# Interface edits in a nanobody against a bacterial thioredoxin family protein

## The starting interface

The starting design was a 125-residue nanobody (VHH), modelled against loops of a bacterial thioredoxin family protein.

Target sequence: MKIQVLHIEDCPNWQEAGDRVRLVLDSIGRGDVPVEFVLIRTEAEAVSSGFAGSPTILLDGQDLFPSQGNTADLACRVYLTERGFAGAPTVGQLERTLQEREALSGDRS

Starting nanobody: QVQLVESGGGLVQAGGSLRLSCAASGSGYRVRAMGWYRQAPGKQRELVAAILTDGTTIYADSVKGRFTISRGNAKNTVYLQMNSLSVEDTAVYYCAAVMVPRGNSRSSRYPYIYWGQGTQVTVSS

Predicted starting complex, target first:
Amino acid sequence: MKIQVLHIEDCPNWQEAGDRVRLVLDSIGRGDVPVEFVLIRTEAEAVSSGFAGSPTILLDGQDLFPSQGNTADLACRVYLTERGFAGAPTVGQLERTLQEREALSGDRS
Amino acid sequence: QVQLVESGGGLVQAGGSLRLSCAASGSGYRVRAMGWYRQAPGKQRELVAAILTDGTTIYADSVKGRFTISRGNAKNTVYLQMNSLSVEDTAVYYCAAVMVPRGNSRSSRYPYIYWGQGTQVTVSS
């Protein structure tokens, strides 16, 4: 299980997004999971990495929020949250999504 | 120059319905998302419903099943159908649009939230 936070230099929301991911991973007992920050500098890097706006949060190469606010541009991402438009997903959104992915991949056995 | 034009607010009896509409305009901008927020006296502005360009929606728990957000086709227009209204729905309702300038400059990297002037919705018992 690997988490990557893809970001561009000009969008500051990636630090908060990373902090929230770490908080959720620790709270669900996955303190063992590393969070990697990946700086995206070019459109070619964006296409090859699955970048969909800064920040993009990948679980094993797959976007945690594949329909939300995605953009092909080297630009800041807009998330829809229960609190409104935001530059990063909420702790609650991350918790639900990560728990769903754990249920699909591991806990069913 | 971005303009948000709201309509549809007013006074309604509890149990009634209202339909809000908002059109966003601005040459040189792309709309990334639209939605509705509300603010009752003495409370913080809160999300009611929002919709992305791909049709993804989100609703506040307090309005799920009663309110429906929808988009007009390519007109950058959003509607909020509000059914089964109660006195707790009384607030100023604000249209919001998340927009970016067209182009590849550094300014096109930062979406900005634009707000309507607000329209009063009052639900009487």

All structures and outcomes were computed rather than measured. Numbering is sequential along each chain and follows no antibody scheme.

Binder residues A33, Y37, A50, V98 and I113 surrounded target F85, while binder L47, L52 and I58 covered target residues between L80 and G84. In CDR3, R109, Y110 and P111 met target C76. Binder R30 formed a salt bridge with target D73, as did binder R106 and R109 with target D10.

## Around target V78 and F85

The first mutant combined R32→L in CDR1 with I113→Y in CDR3, and the predicted call was no difference. Leucine gave up arginine's contact with target T71 and its hydrogen bond to the target C76 backbone, resting instead on target V78. Tyrosine lay against target F85, as isoleucine had. Gains and losses may have balanced, and neither edit was retained.

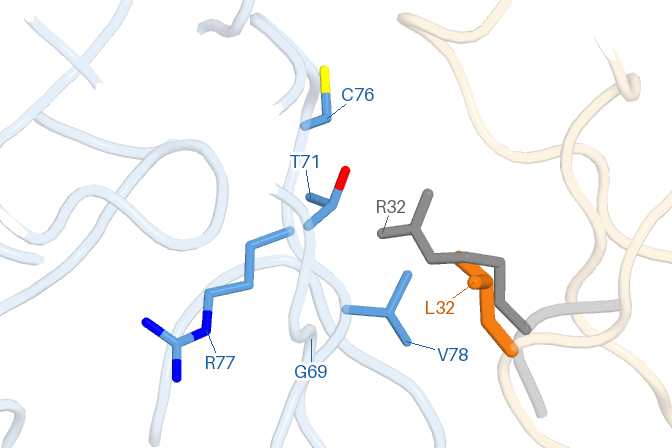
R32→L, with the old side chain in gray, the new one in orange, and target residues including T71, C76 and V78 in blue. Dashes in these pictures mark polar contacts in a single prediction; the discussion ignores those that don't recur across predictions.

Given M34→I in CDR1, the mutant was expected to equal the starting design in binding. Both side chains only grazed target F85, so there was probably little to gain or lose. Methionine stayed.

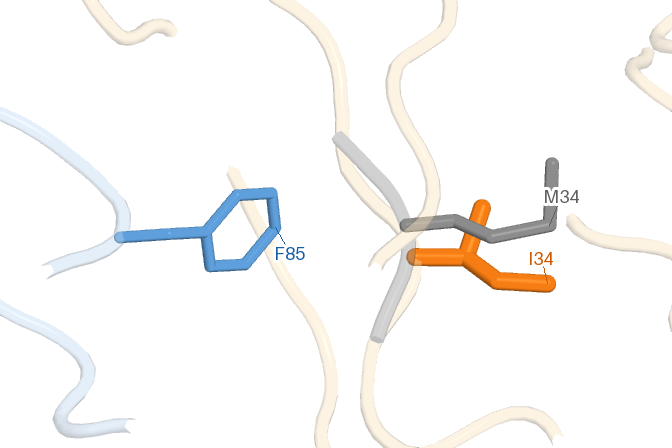
M34→I beside target F85.

G35→K in CDR1 and A96→L in CDR3 were together predicted to make the nanobody bind worse. Both small original residues lay at the fringe of target F85. The mutant could not be placed reliably on the target, so crowding by the larger side chains remained a conjecture.

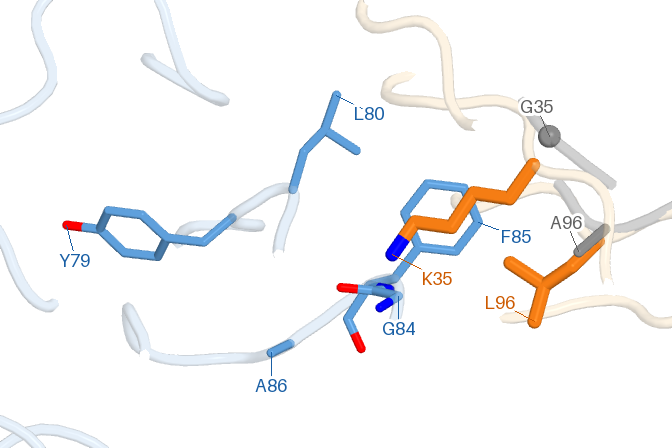
G35→K and A96→L, overlaid on the earlier pose, near target L80, G84 and F85.

Introduced into CDR3, V98→A was a neutral change for predicted binding and was not kept. Alanine still reached target V78 and F85. Binder Y37 lost its packing against F85 while binder R32 gained contact with V78, suggesting that the site could adjust around a smaller residue.

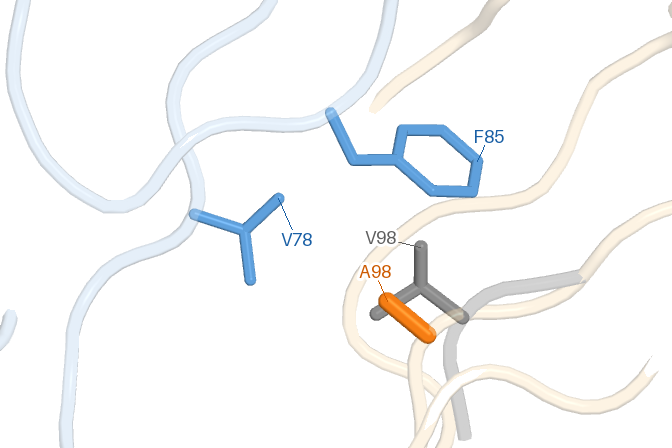
V98→A with target V78 and F85.

For R32→L paired with D54→S in CDR2, the prediction was better binding. Leucine again traded target T71 and C76 for V78. Aspartate had only brushed target S67, whereas the smaller, uncharged serine settled against S67 and Q68. Comparison with the first mutant hinted at a role for serine, but neither edit was tested alone. Both were carried forward in the best design so far.

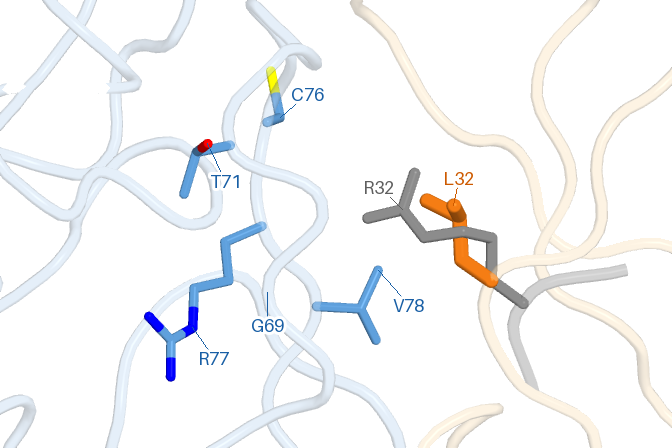
R32→L with target T71, C76 and V78.

With V98→I, the mutant was expected to fall short of the best design so far. Isoleucine touched target V78 and F85 just as valine had, so the contacts did not explain the decline. The extra carbon may have fitted poorly in a confined space.

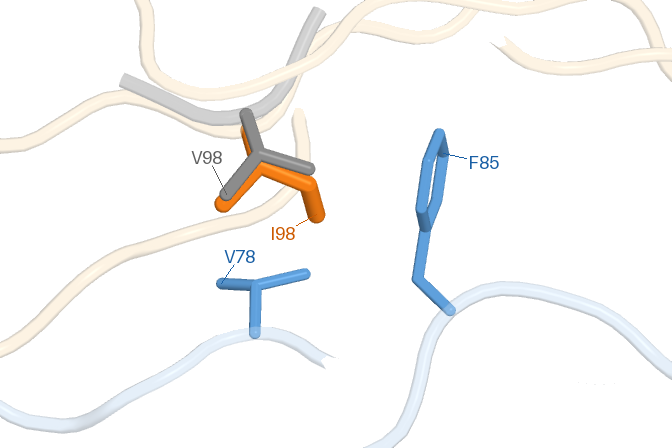
V98→I with target V78 and F85.

## CDR3 and the loops it faces

Reverting S54→D while introducing P111→I in CDR3 made the nanobody bind worse in the prediction. Aspartate lost target Q68 and scarcely reached S67. Isoleucine kept proline's contact with target V78 but not with C76, and binder R109 lost its hydrogen bond to the target L74 backbone. Either edit could have been responsible.

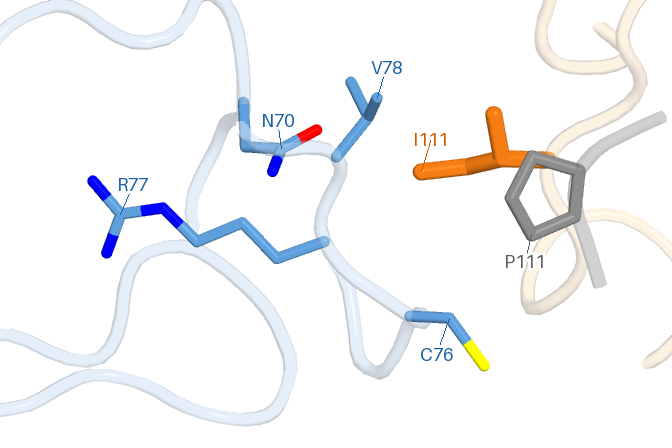
P111→I near target C76, R77 and V78.

Placed in CDR3, R106→P was neutral for modelled binding and was not adopted. The salt bridge to target D10 gave way to a glancing contact. That bridge appeared dispensable, perhaps because binder R109 also paired with the same aspartate.

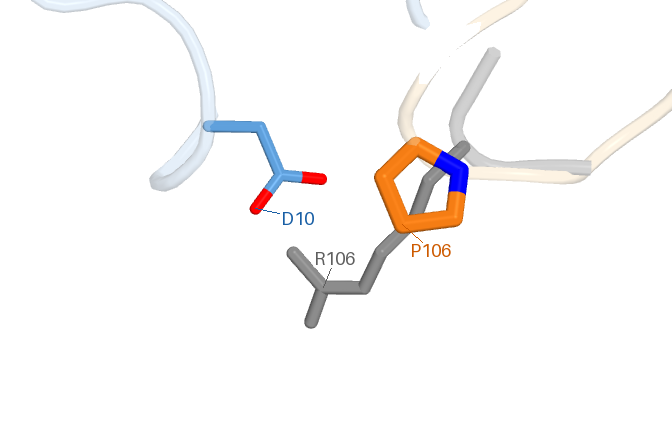
R106→P beside target D10.

For A96→L alone, the computed call was worse. Leucine pressed against target F85, which alanine had hardly reached, but binder I113 lost its own contact with that ring. The added bulk seemed to compete with existing packing rather than fill an empty space.

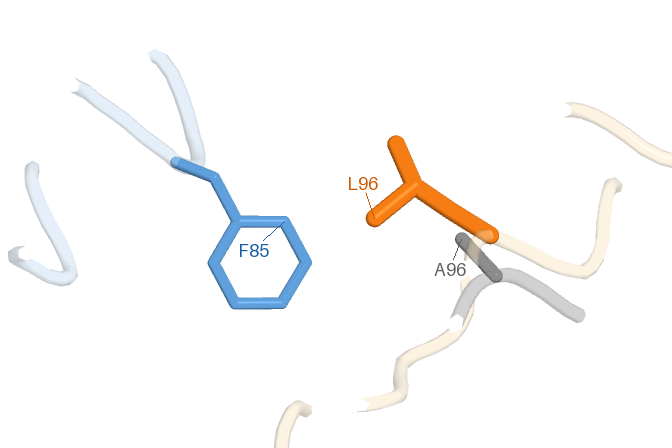
A96→L beside target F85.

Given P111→N, the mutant was expected to surpass the best design so far, and the edit was carried forward. Proline's packing against target C76 and V78 was replaced by a hydrogen bond to the C76 backbone. Backbone groups in loops are often free to take polar partners, which may explain why asparagine suited this site. The bond from binder R109 to target L74 disappeared here too, so its loss did not preclude a gain.

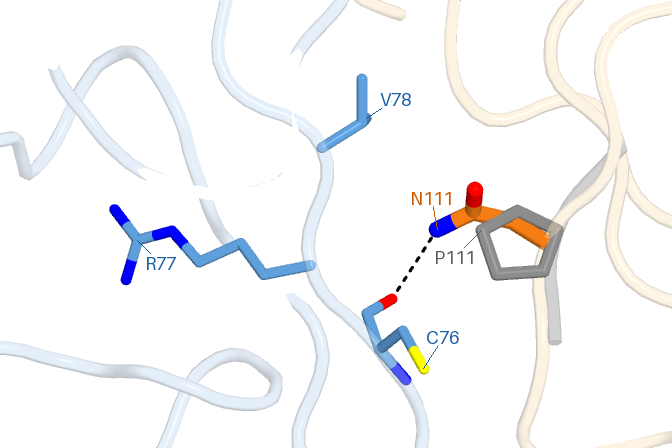
P111→N with target C76, R77 and V78.

R109→L in CDR3 was predicted to make the nanobody bind far worse. Arginine had lain against target I8 and L74, paired with D10 and shared a backbone-to-backbone hydrogen bond with C76. The shorter, uncharged leucine only skimmed D10 and C76. Binder Y110 also lost its packing on both, and binder N111 lost its hydrogen bond, suggesting that R109 anchored this whole segment.

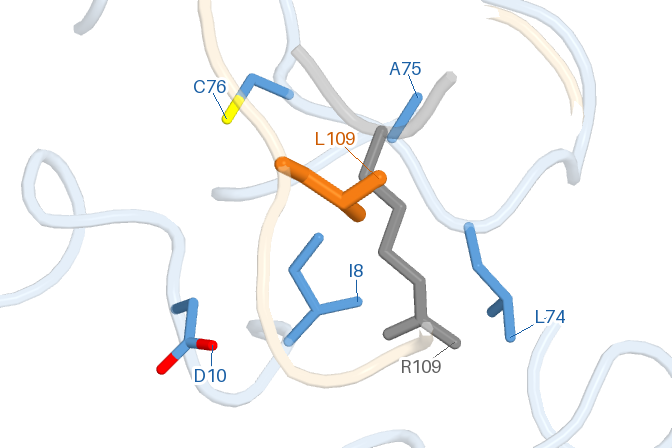
R109→L among target I8, D10, L74 and C76.

## The CDR2 and CDR3 surfaces

Introduced into CDR2, S54→F was a setback for predicted binding. In the best design so far, serine formed a hydrogen bond to the target S67 backbone. Phenylalanine, which has no hydroxyl, lay against target N70 instead, apparently a poor exchange on this polar stretch.

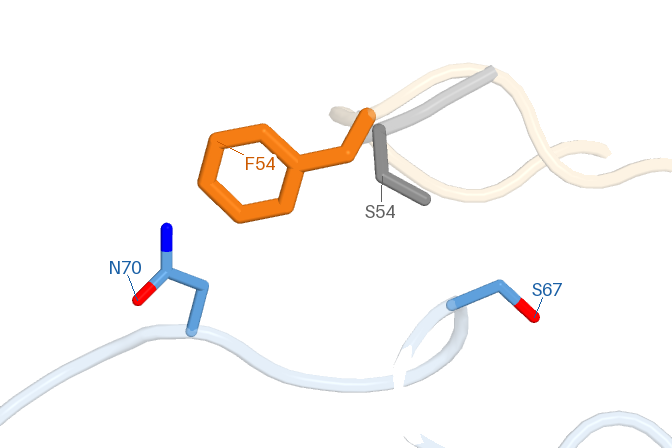
S54→F with target S67 and N70.

For V98→W, the predicted call was far worse. Tryptophan extended beyond target V78 and F85 to A86 and G87, and the nanobody shifted on the target. Binder I58 lost target T81, and binder R109 lost both target I8 and its salt bridge to D10. The large ring probably could not fit without displacing other parts of the interface.

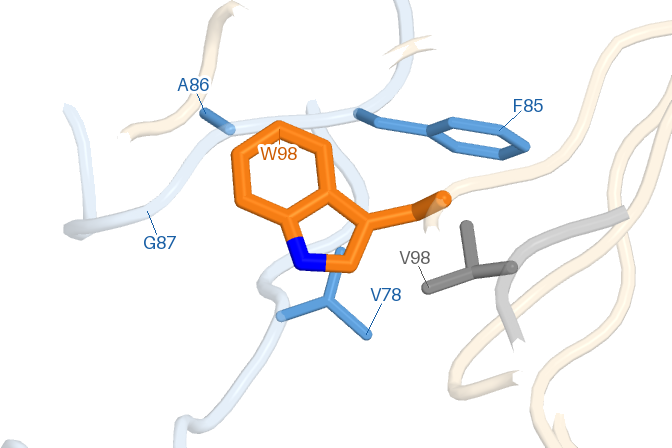
V98→W with target V78, F85, A86 and G87.

With Y110→H in CDR3, the mutant was expected to match the best design so far. Tyrosine had rested on target D10 and C76. Histidine lost C76 but stayed against D10 and formed a hydrogen bond to its backbone, plausibly an even trade. Tyrosine was retained.

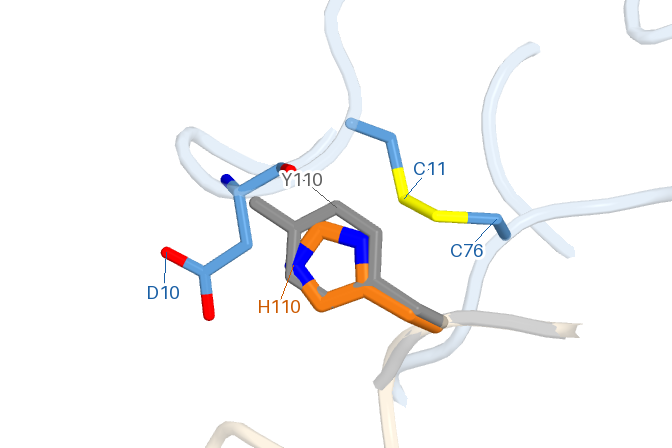
Y110→H with target D10, C11 and C76.

S108→Y in CDR3 made modelled binding far worse. Serine had made only marginal contact with target A75, and tyrosine did little more at L74 and A75, while binder Y110 lost its packing on target C76. These changes did not account for so large a decline, although the bulky ring may have disturbed the shape of CDR3.

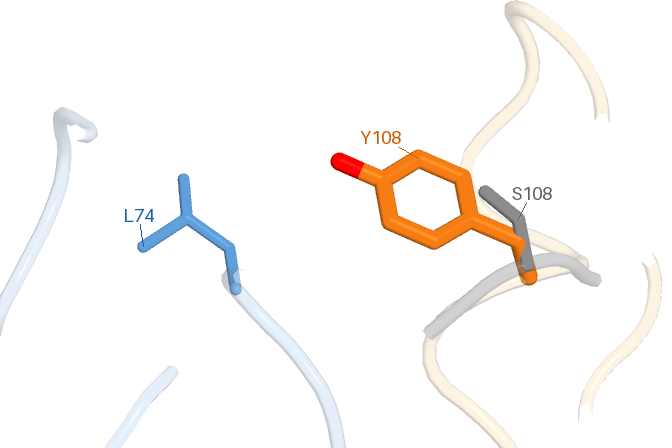
S108→Y beside target L74.

In CDR2, L52→F was a setback for computed binding. Phenylalanine kept leucine's contacts with target Q68 and L80 and added G69, V78 and Y79, but binder N111 lost its hydrogen bond to the target C76 backbone. The broader packing apparently did not repay that disturbance.

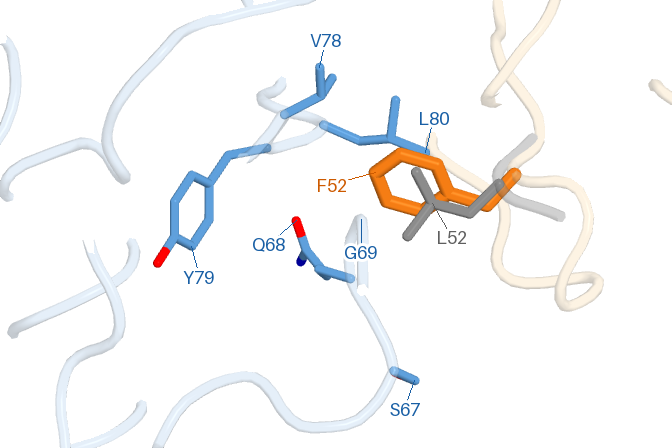
L52→F among target Q68, G69, V78, Y79 and L80.

For V100→R in CDR3, the prediction was better binding, and the edit was kept. Valine had made no persistent contact with the target. Arginine formed a salt bridge with target D73, lay against A75 and hydrogen-bonded to the C76 backbone. Its length and positive charge appeared to suit this acidic loop, outweighing the lost contact between binder R109 and target L74.

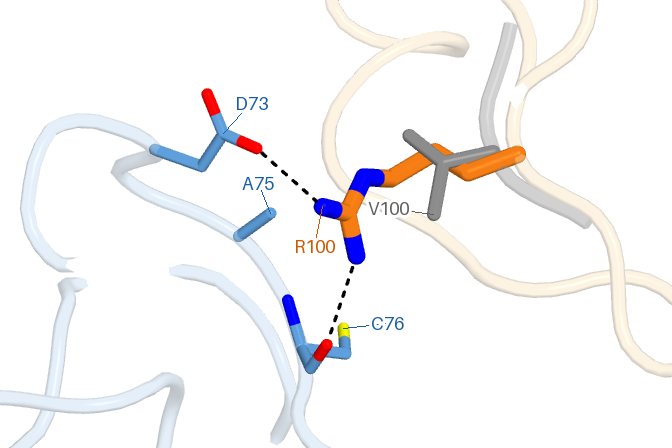
V100→R with target D73, A75 and C76.

## The whole interface

The best design overall carried R32→L, D54→S, V100→R and P111→N. It was predicted to bind far better than the starting design, and its interface was modelled with confidence.

Final nanobody: QVQLVESGGGLVQAGGSLRLSCAASGSGYRVLAMGWYRQAPGKQRELVAAILTSGTTIYADSVKGRFTISRGNAKNTVYLQMNSLSVEDTAVYYCAAVMRPRGNSRSSRYNYIYWGQGTQVTVSS

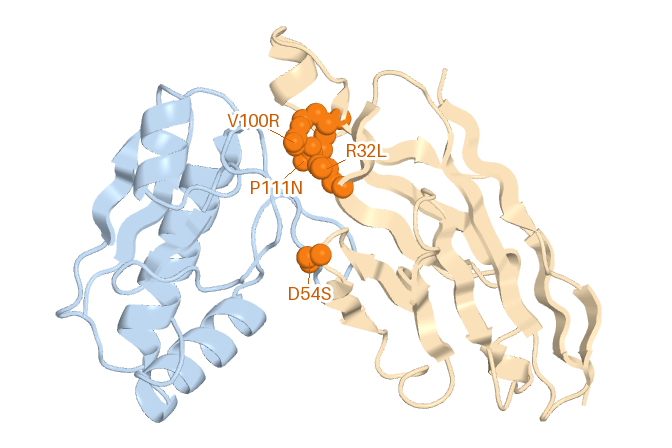
The final complex, with the target in pale blue, the binder in pale orange and side chains that differ from the start as orange spheres.

The predictions favored a closely fitted hydrophobic surface over target V78, L80 and F85, supplied by binder L32, A33, Y37, A50, L52, I58, V98 and I113. Binder position 98 accepted valine or alanine, whereas isoleucine and especially tryptophan were disfavored, as were leucine at 96 and phenylalanine at 52.

Around that surface, they favored arginines at binder positions 109 and 100 to pair with target D10 and D73, asparagine at 111 to bond with the target C76 backbone, and serine over an aromatic residue at 54 and 108. Binder positions 34, 106 and 110 tolerated the replacements tried. The main changes to avoid were removing R109 and adding bulk that gained local contacts at the expense of established ones.